A phenylalanine on one helix of the target, CipC-like antibiotic response protein, is the landmark of this site: both ends of the starting two-helix minibinder gather around it.

Target: MGWFDSNEDNYKRVYENDQFDEHKASLGHEVLAGGAAFAGFKAFEDHQRSEGKPVSHQFAKELLAGFAGAEVDRLAETKGEDWFDREKTKRHAERQAEQMYDEHYVNNQGADQYDPNQYGRPEHFERRDFDQRRW

Starting binder: MTEEEFLKEMRSFMKFSDKVFKKLDELAEESGENDPKIKKIRKLFRKLIEFKFEVFLEKAKEV

Co-folded model of the target and the binder:
């Protein structure tokens, strides 16, 4: 089981669930964090690949953590903040996004740096669903 | 700006943001979780964070 597959499922449970408001209190912080991490990773890929230049893994991961944290903040704004621990969920989302980054670019691709000209984005993002988040 | 300068600024901001939310959580624990003044401040600060992140995205283009 990979981080991308697990968090794609979490993303669907959080972002593509018509009954989310009825079930949100039963979702754990890991599910919320995983969904936010997946969404944040997608936004990171869309943004960073439009720039087209190589950057270090450290730079890429820090920016990715920013995107993941921003997604948790967006959930708090759009779905309310009374039902989950925002700080805990942000920390988990940032960590999971970094794990997803390592899975794809470091472990599977063997990359020495983030280079959109050498390495393709994770296959999970080929549908281009980014516009639905208004980024 | 250099990559190292960007990373330092972004990391600093994220740590500061976490401190502010931690302080707001402590205040809410003392005055009640539904204190409307604390809720309003959280909302305003969240909007400020979103704006600052957009500034970071623009700066990232120049690294």
């Amino acid at each position: 089981m990979g981080w991308f597959d697990s968090n794609e499922d979490n993303y669907k449970r959080v972002y593509e669930n018509d009954q989310f408001d009825e079930h949100k209190a039963s979702l754990g912080h890991e599910v919320l964090a995983g969904g936010a991490a997946f969404a944040g990773f997608k936004a990171f890929e869309d943004h960073q690949r439009s720039e087209g230049k190589p950057v270090s893994h450290q730079f890429a991961k820090e920016l990715l953590a920013g995107f993941a944290g921003a997604e948790v903040d967006r959930l708090a704004e759009t779905k309310g903040e009374d039902w989950f621990d925002r700080e805990k969920t942000k920390r988990h989302a940032e960590r999971q996004a970094e794990q997803m980054y390592d899975e794809h670019y470091v472990n599977n691709q063997g990359a020495d740096q983030y280079d959109p000209n050498q390495y393709g984005r994770p296959e999970h993002f080929e549908r281009r669903d980014f516009d639905q988040r208004r980024w | 700006m250099t990559e190292e300068e960007f990373l330092k600024e972004m990391r600093s901001f994220m740590k500061f943001s976490d401190k502010v939310f931690k302080k707001l959580d402590e205040l809410a624990e003392e005055s009640g979780e539904n204190d409307p003044k604390i809720k309003k401040i959280r909302k305003l600060f969240r909007k400020l964070i979103e704006f600052k992140f957009e500034v970071f995205l623009e700066k990232a283009k120049e690294v």

That residue is the target's Phe59. Beyond it, target Leu63, Gly66 and Phe67 form a nonpolar strip leading to a charged patch between Asp73 and Arg91. All structures and outcomes here are computed, with nothing measured at the bench. Each design mutates the best binder so far, which I call the parent sequence.

## Design 1: K22R/R46Y

For the binder carrying K22R/R46Y, predicted association is favored over the starting sequence. Arg22 gains a salt bridge to target Glu87, where lysine had no steady partner. Arg46 paired with target Glu81 but sat near the like-charged Arg86; tyrosine instead lies against target Asp73, Arg74 and Glu77. Either change could help, and both carry forward.

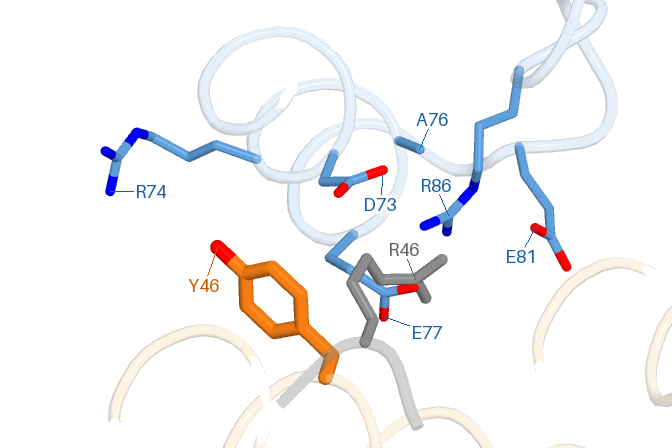
R46Y beside target Asp73, Arg74, Glu77, Glu81 and Arg86, with the old side chain gray, the new one orange and the target's residues blue. Here and below, any dashes link polar atoms that lie close in one sampled model; the text goes by what most predictions agree on, which may be fewer bonds.

## Design 2: Y46F

When it comes to Y46F, modelled binding stays where it was. Phenylalanine covers the same target residues, suggesting that the ring matters more than the hydroxyl. The parent sequence keeps Tyr46.

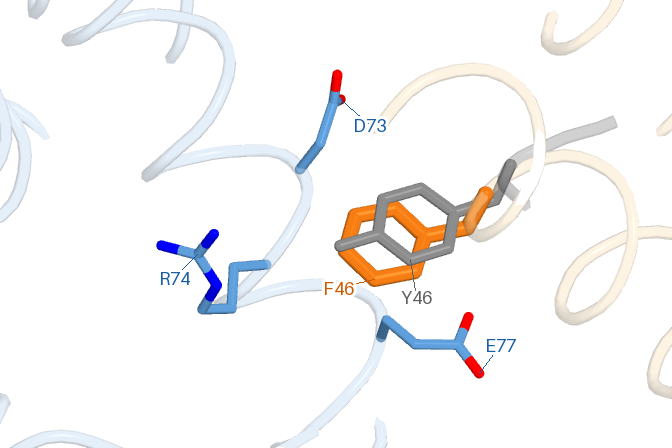
Y46F with target Asp73, Arg74 and Glu77.

## Design 3: K43H/F53E

If K43H/F53E is tested, it is expected to come out behind the parent sequence. Binder position 43 only grazes target Glu77 either way. Phe53 rested on target Gly66 and Phe67, whereas glutamate gives up that packing and brings negative charge near target Asp73. That is the likelier cause, and neither mutation is kept.

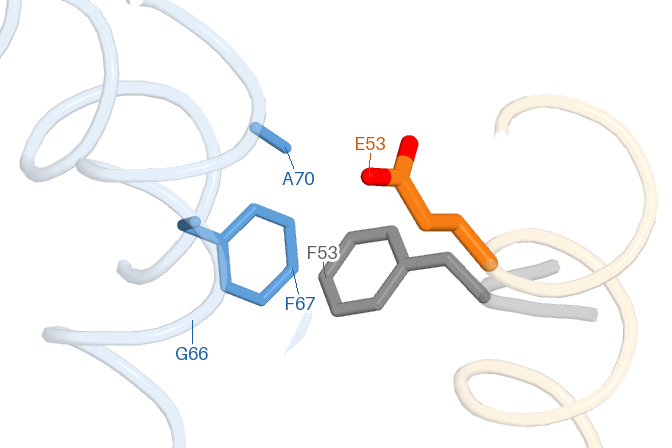
F53E with target Gly66, Phe67 and Ala70.

## Design 4: D18W/F53I

Predicted binding after D18W/F53I deteriorates sharply. The pair removes Asp18, which bridged to target Lys90 and Arg91, along with the binder's ring over the nonpolar strip. The variant cannot be placed reliably, so there are no new contacts to interpret. Both are dropped.

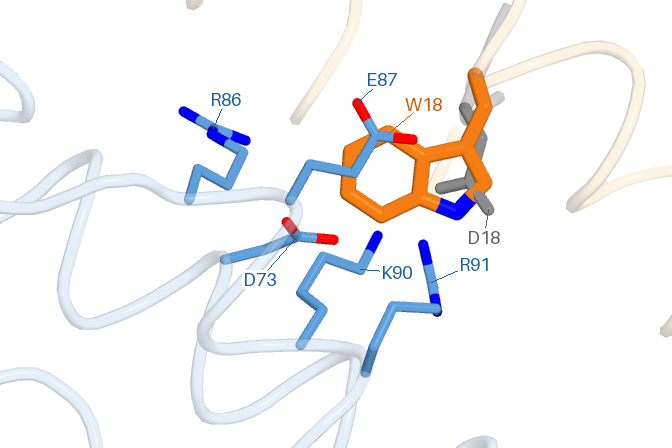
D18W laid onto the parent's pose, near target Glu87, Lys90 and Arg91.

## Design 5: E33K/K61R

Introducing E33K/K61R raises the binder's predicted affinity. Lys61 leaned on target Glu51 and made a backbone hydrogen bond to target Lys53; arginine keeps the packing and exchanges that bond for a salt bridge to Glu51. In the binder's loop, Lys33 just brushes target Asp82, where glutamate had no stable contact. Both plausibly suit their acidic neighbors, and both join the parent sequence.

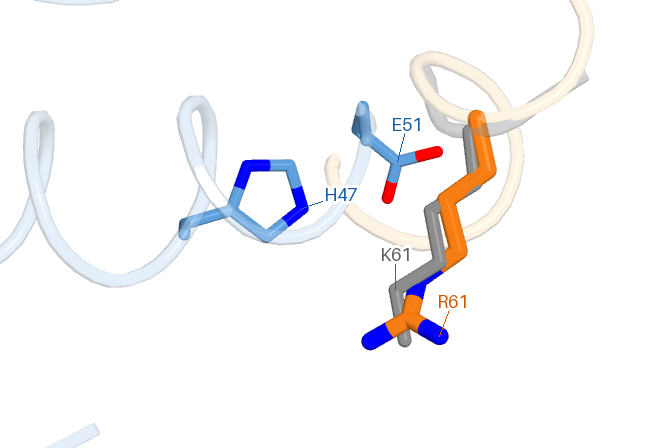
K61R with target His47 and Glu51.

## Design 6: F6L

Bottom line on F6L: much poorer predicted binding. The binder's Phe6 spans target Phe59 and Leu63, while leucine reaches only Phe59. Contacts also shift farther away, but this single mutation suggests that being hydrophobic is not enough here and that the ring's shape and reach count. Phe6 stays.

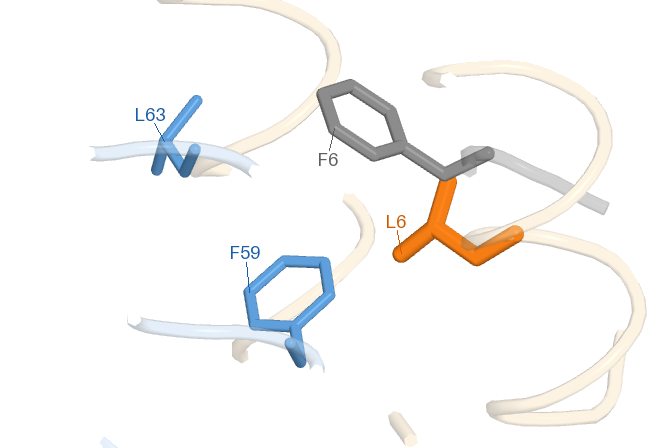
F6L with target Phe59 and Leu63.

## Design 7: R11E/R22K

With R11E/R22K, computed association is disfavored relative to the parent sequence. Reversing the charge at binder position 11 removes its salt bridge to target Glu62, and Lys22 hardly reaches target Glu87, which the longer arginine bridged. Either lost pairing could contribute, and both arginines are retained.

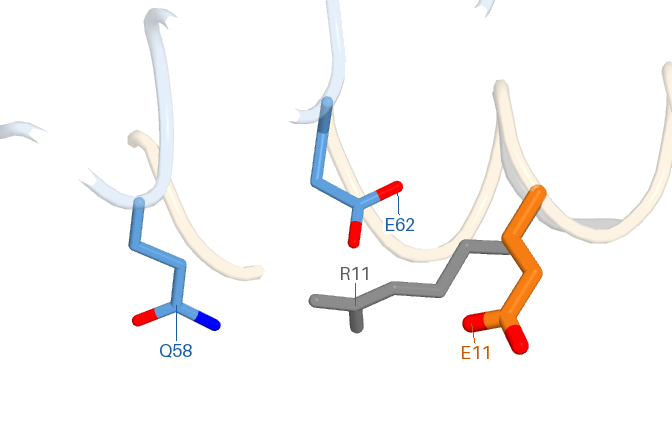
R11E with target Gln58 and Glu62.

## Design 8: R42N/R61K

As for R42N/R61K, modelled binding gets far worse. Arg42's salt bridge to target Glu81 gives way to a hydrogen bond from Asn42 to target Glu77. Lys61 regains the backbone bond to target Lys53 but lacks the bridge to Glu51, and binder Phe6 slips off target Leu63. These losses may add up, though the pair cannot separate them. Neither mutation is kept.

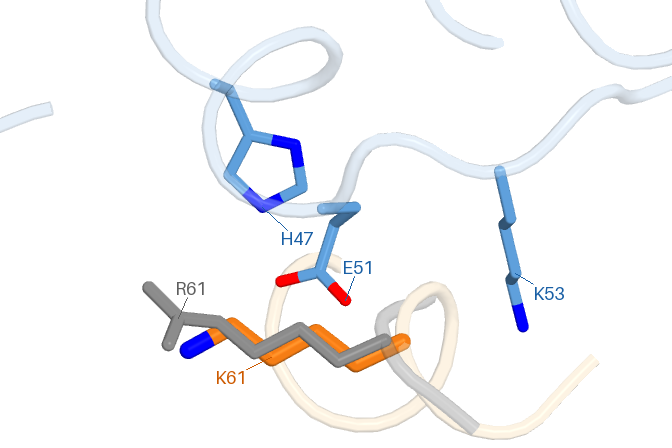
R61K with target His47, Glu51 and Lys53.

## Design 9: F21Y/K47E

If F21Y/K47E is tested, it is predicted to finish level with the parent sequence. Tyr21 preserves phenylalanine's contact with target Arg86, adds a hydrogen bond to it and reaches target Asp73. Glu47 forfeits lysine's salt bridge to target Glu77. Gain and loss may cancel, or both may be minor; the parent sequence stands.

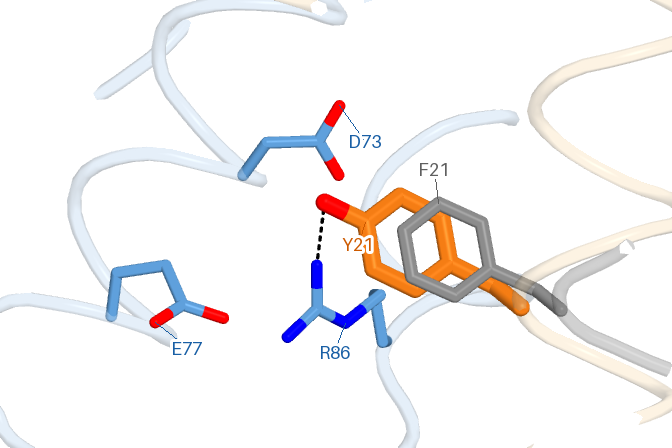
F21Y with target Asp73, Glu77 and Arg86.

## Design 10: M10F

Computed binding after M10F improves. Methionine lay against target Glu62 and Leu63, while phenylalanine covers Leu63 and Gly66. Glycine has no side chain, so it leaves an open patch of helix that probably suits a flat ring. Elsewhere, binder Asp18 picks up target Lys90 and binder Arg61 meets target His47. Phe10 carries forward.

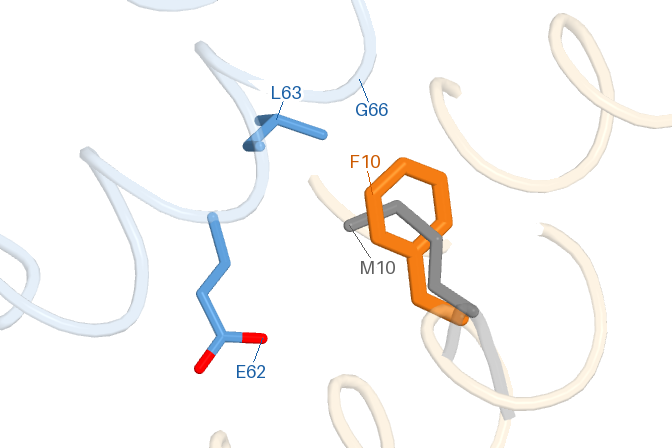
M10F with target Glu62, Leu63 and Gly66.

## Design 11: M14R/A60Q

Introducing M14R/A60Q leaves predicted affinity about the same. Both original side chains only skimmed the target. Arg14 now lies on target Ala65 and Gly66 and bridges to Glu94, while Gln60 hydrogen bonds to target His47 and Gln48 and touches Phe59. However, binder Phe6 loses target Leu63, binder Phe53 loses target Ala70, and binder Leu57 loses its backbone bond to His47. New contacts seem to come at the expense of old ones, and the pair is not adopted.

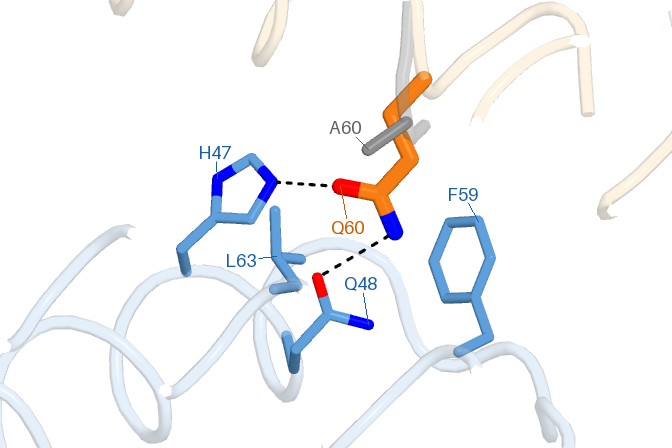
A60Q with target His47, Gln48, Phe59 and Leu63.

## Design 12: R42Q/Y46F

Bottom line on R42Q/Y46F: predicted binding is essentially unaffected. Gln42 gives up the salt bridge to target Glu81 but also removes a positive charge near target Arg86, possibly an even trade. Phe46 again packs as tyrosine does. The parent sequence is unchanged.

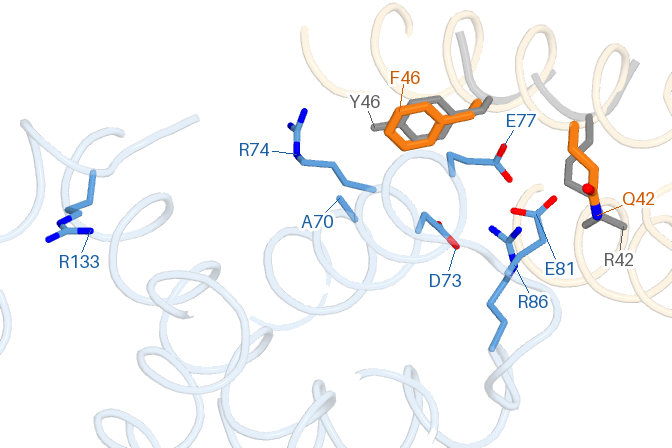
R42Q/Y46F with target Asp73, Arg74, Glu77, Glu81 and Arg86.

## Design 13: A60Q

For the binder carrying A60Q alone, modelled association is disfavored. Glutamine makes the same hydrogen bonds as in design 11, with the same losses at binder Phe6, Phe53 and Leu57. The larger side chain probably disturbs how the helices seat, and the comparison suggests that Arg14 compensated earlier. Ala60 stays.

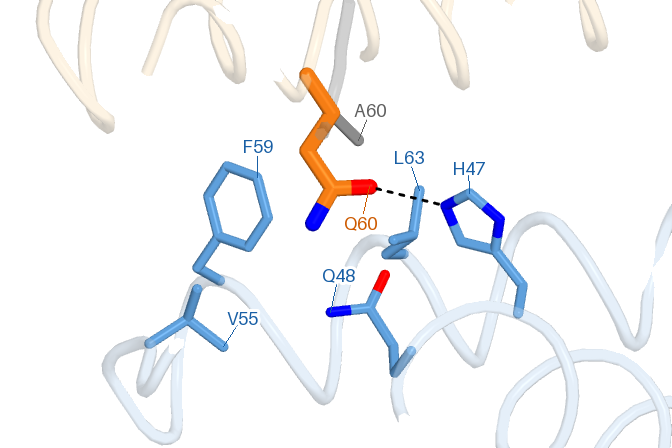
A60Q with target His47, Gln48, Val55, Phe59 and Leu63.

## Design 14: R61K

When it comes to R61K alone, predicted binding holds steady. Lysine loses the hydrogen bond to target Ser50 but keeps the other contacts, this time including the salt bridge to target Glu51. That casts suspicion on Asn42 in design 8, although the parent sequence has since gained Phe10. Arg61 is retained.

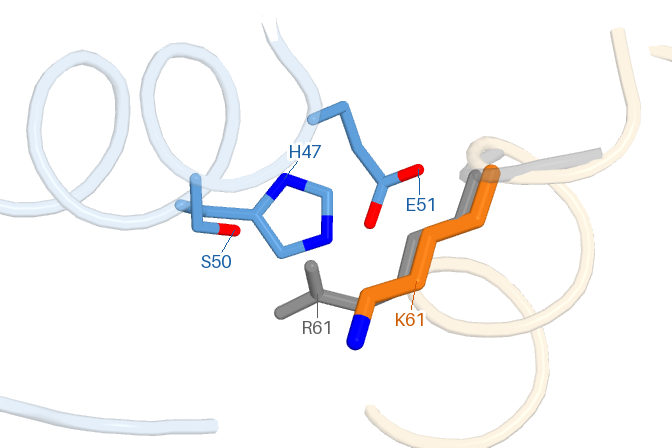
R61K with target His47, Ser50 and Glu51.

## Design 15: F6Y/A60Q

If F6Y/A60Q is tested, it is expected to trail the parent sequence. Tyr6 touches target Phe59 but not Leu63, and Gln60 repeats its bonds to target His47 and Gln48. A60Q alone already fares worse and breaks that Leu63 contact, so tyrosine's own effect is unclear. Neither is kept.

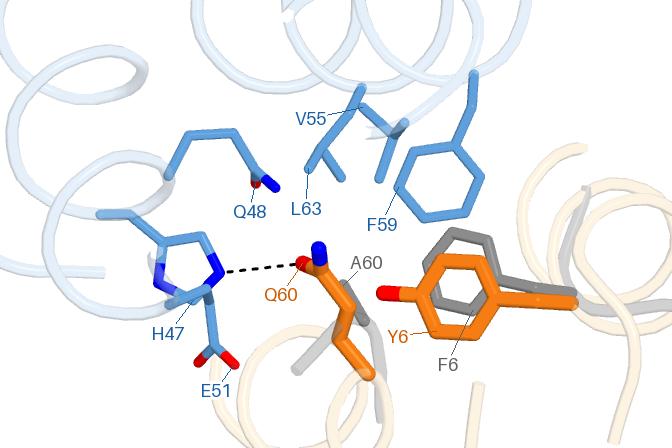
F6Y/A60Q with target His47, Gln48, Phe59 and Leu63.

## Design 16: E3Y/F10Y

Modelled binding after E3Y/F10Y deteriorates greatly, and no trustworthy pose emerges to explain why. Glu3 had hydrogen bonded to target Ser56, including its backbone, and rested on Phe59. Tyrosine may not reproduce those bonds, and a hydroxyl at binder position 10 may fit poorly against target Leu63 and Gly66. Both are discarded.

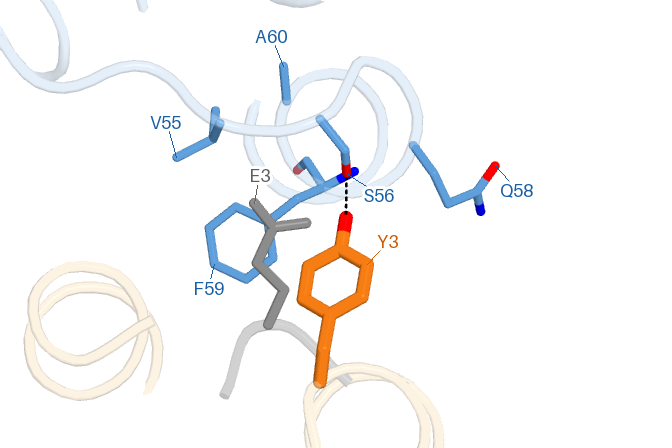
E3Y with target Val55, Ser56, Gln58 and Phe59.

## Design 17: D18Y/R42M

Introducing D18Y/R42M keeps predicted affinity comparable. Tyr18 replaces aspartate's salt bridges with packing along target Glu87, Lys90, Arg91 and Glu94, plus a hydrogen bond to Glu94. Met42 sheds both the attraction to target Glu81 and the repulsion from Arg86. Long charged side chains also offer carbon surface, so a ring may substitute for ion pairs here. The pair is not adopted.

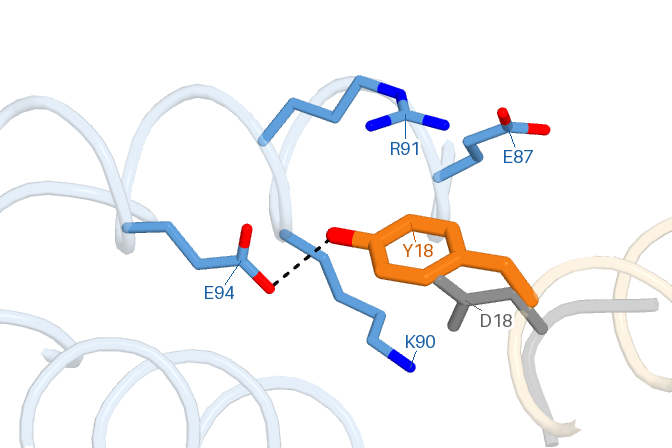
D18Y with target Glu87, Lys90, Arg91 and Glu94.

## What the target wants

The best binder is design 10, carrying M10F/K22R/E33K/R46Y/K61R. It is predicted to bind far better than the start, with a confidently modelled interface.

Final binder: MTEEEFLKEFRSFMKFSDKVFRKLDELAEESGKNDPKIKKIRKLFYKLIEFKFEVFLEKAREV

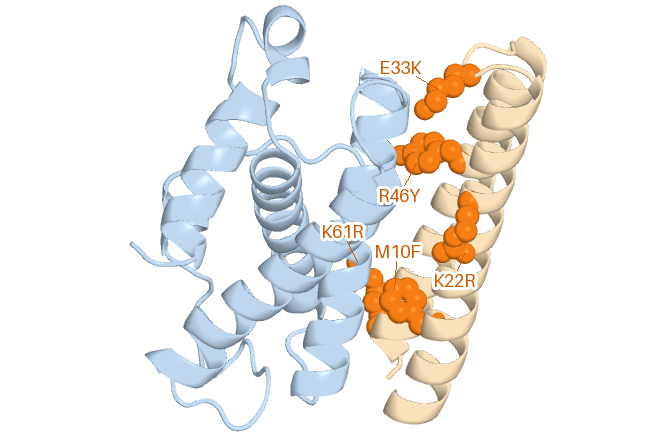
The final complex, with the target pale blue, the binder pale orange and side chains that differ from the start as orange spheres.

The predictions favor aromatic cover for the nonpolar strip: binder Phe6 on target Phe59 and Leu63, Phe10 on target Leu63 and Gly66, and Phe53 on target Gly66, Phe67 and Ala70. Binder Leu7, Leu57 and Val63 also pack here but are never varied, and Glu3 hydrogen bonds to target Ser56.

Around that core, the favored designs pair binder Arg11 and Arg22 with target Glu62 and Glu87, respectively. Binder position 46 takes tyrosine or phenylalanine against the charged patch, and position 61 takes arginine or, in the final background, lysine near target Glu51. Binder positions 18, 21 and 42 accept some substitutions, though only paired mutations test them.

The predictions argue against leucine at binder position 6 and against glutamine alone at 60, despite its added hydrogen bonds. Less directly, they disfavor acids at 11 and 53, asparagine at 42, and the pairs D18W/F53I and E3Y/F10Y. On this target, weigh any new polar contact against the aromatic packing it may displace.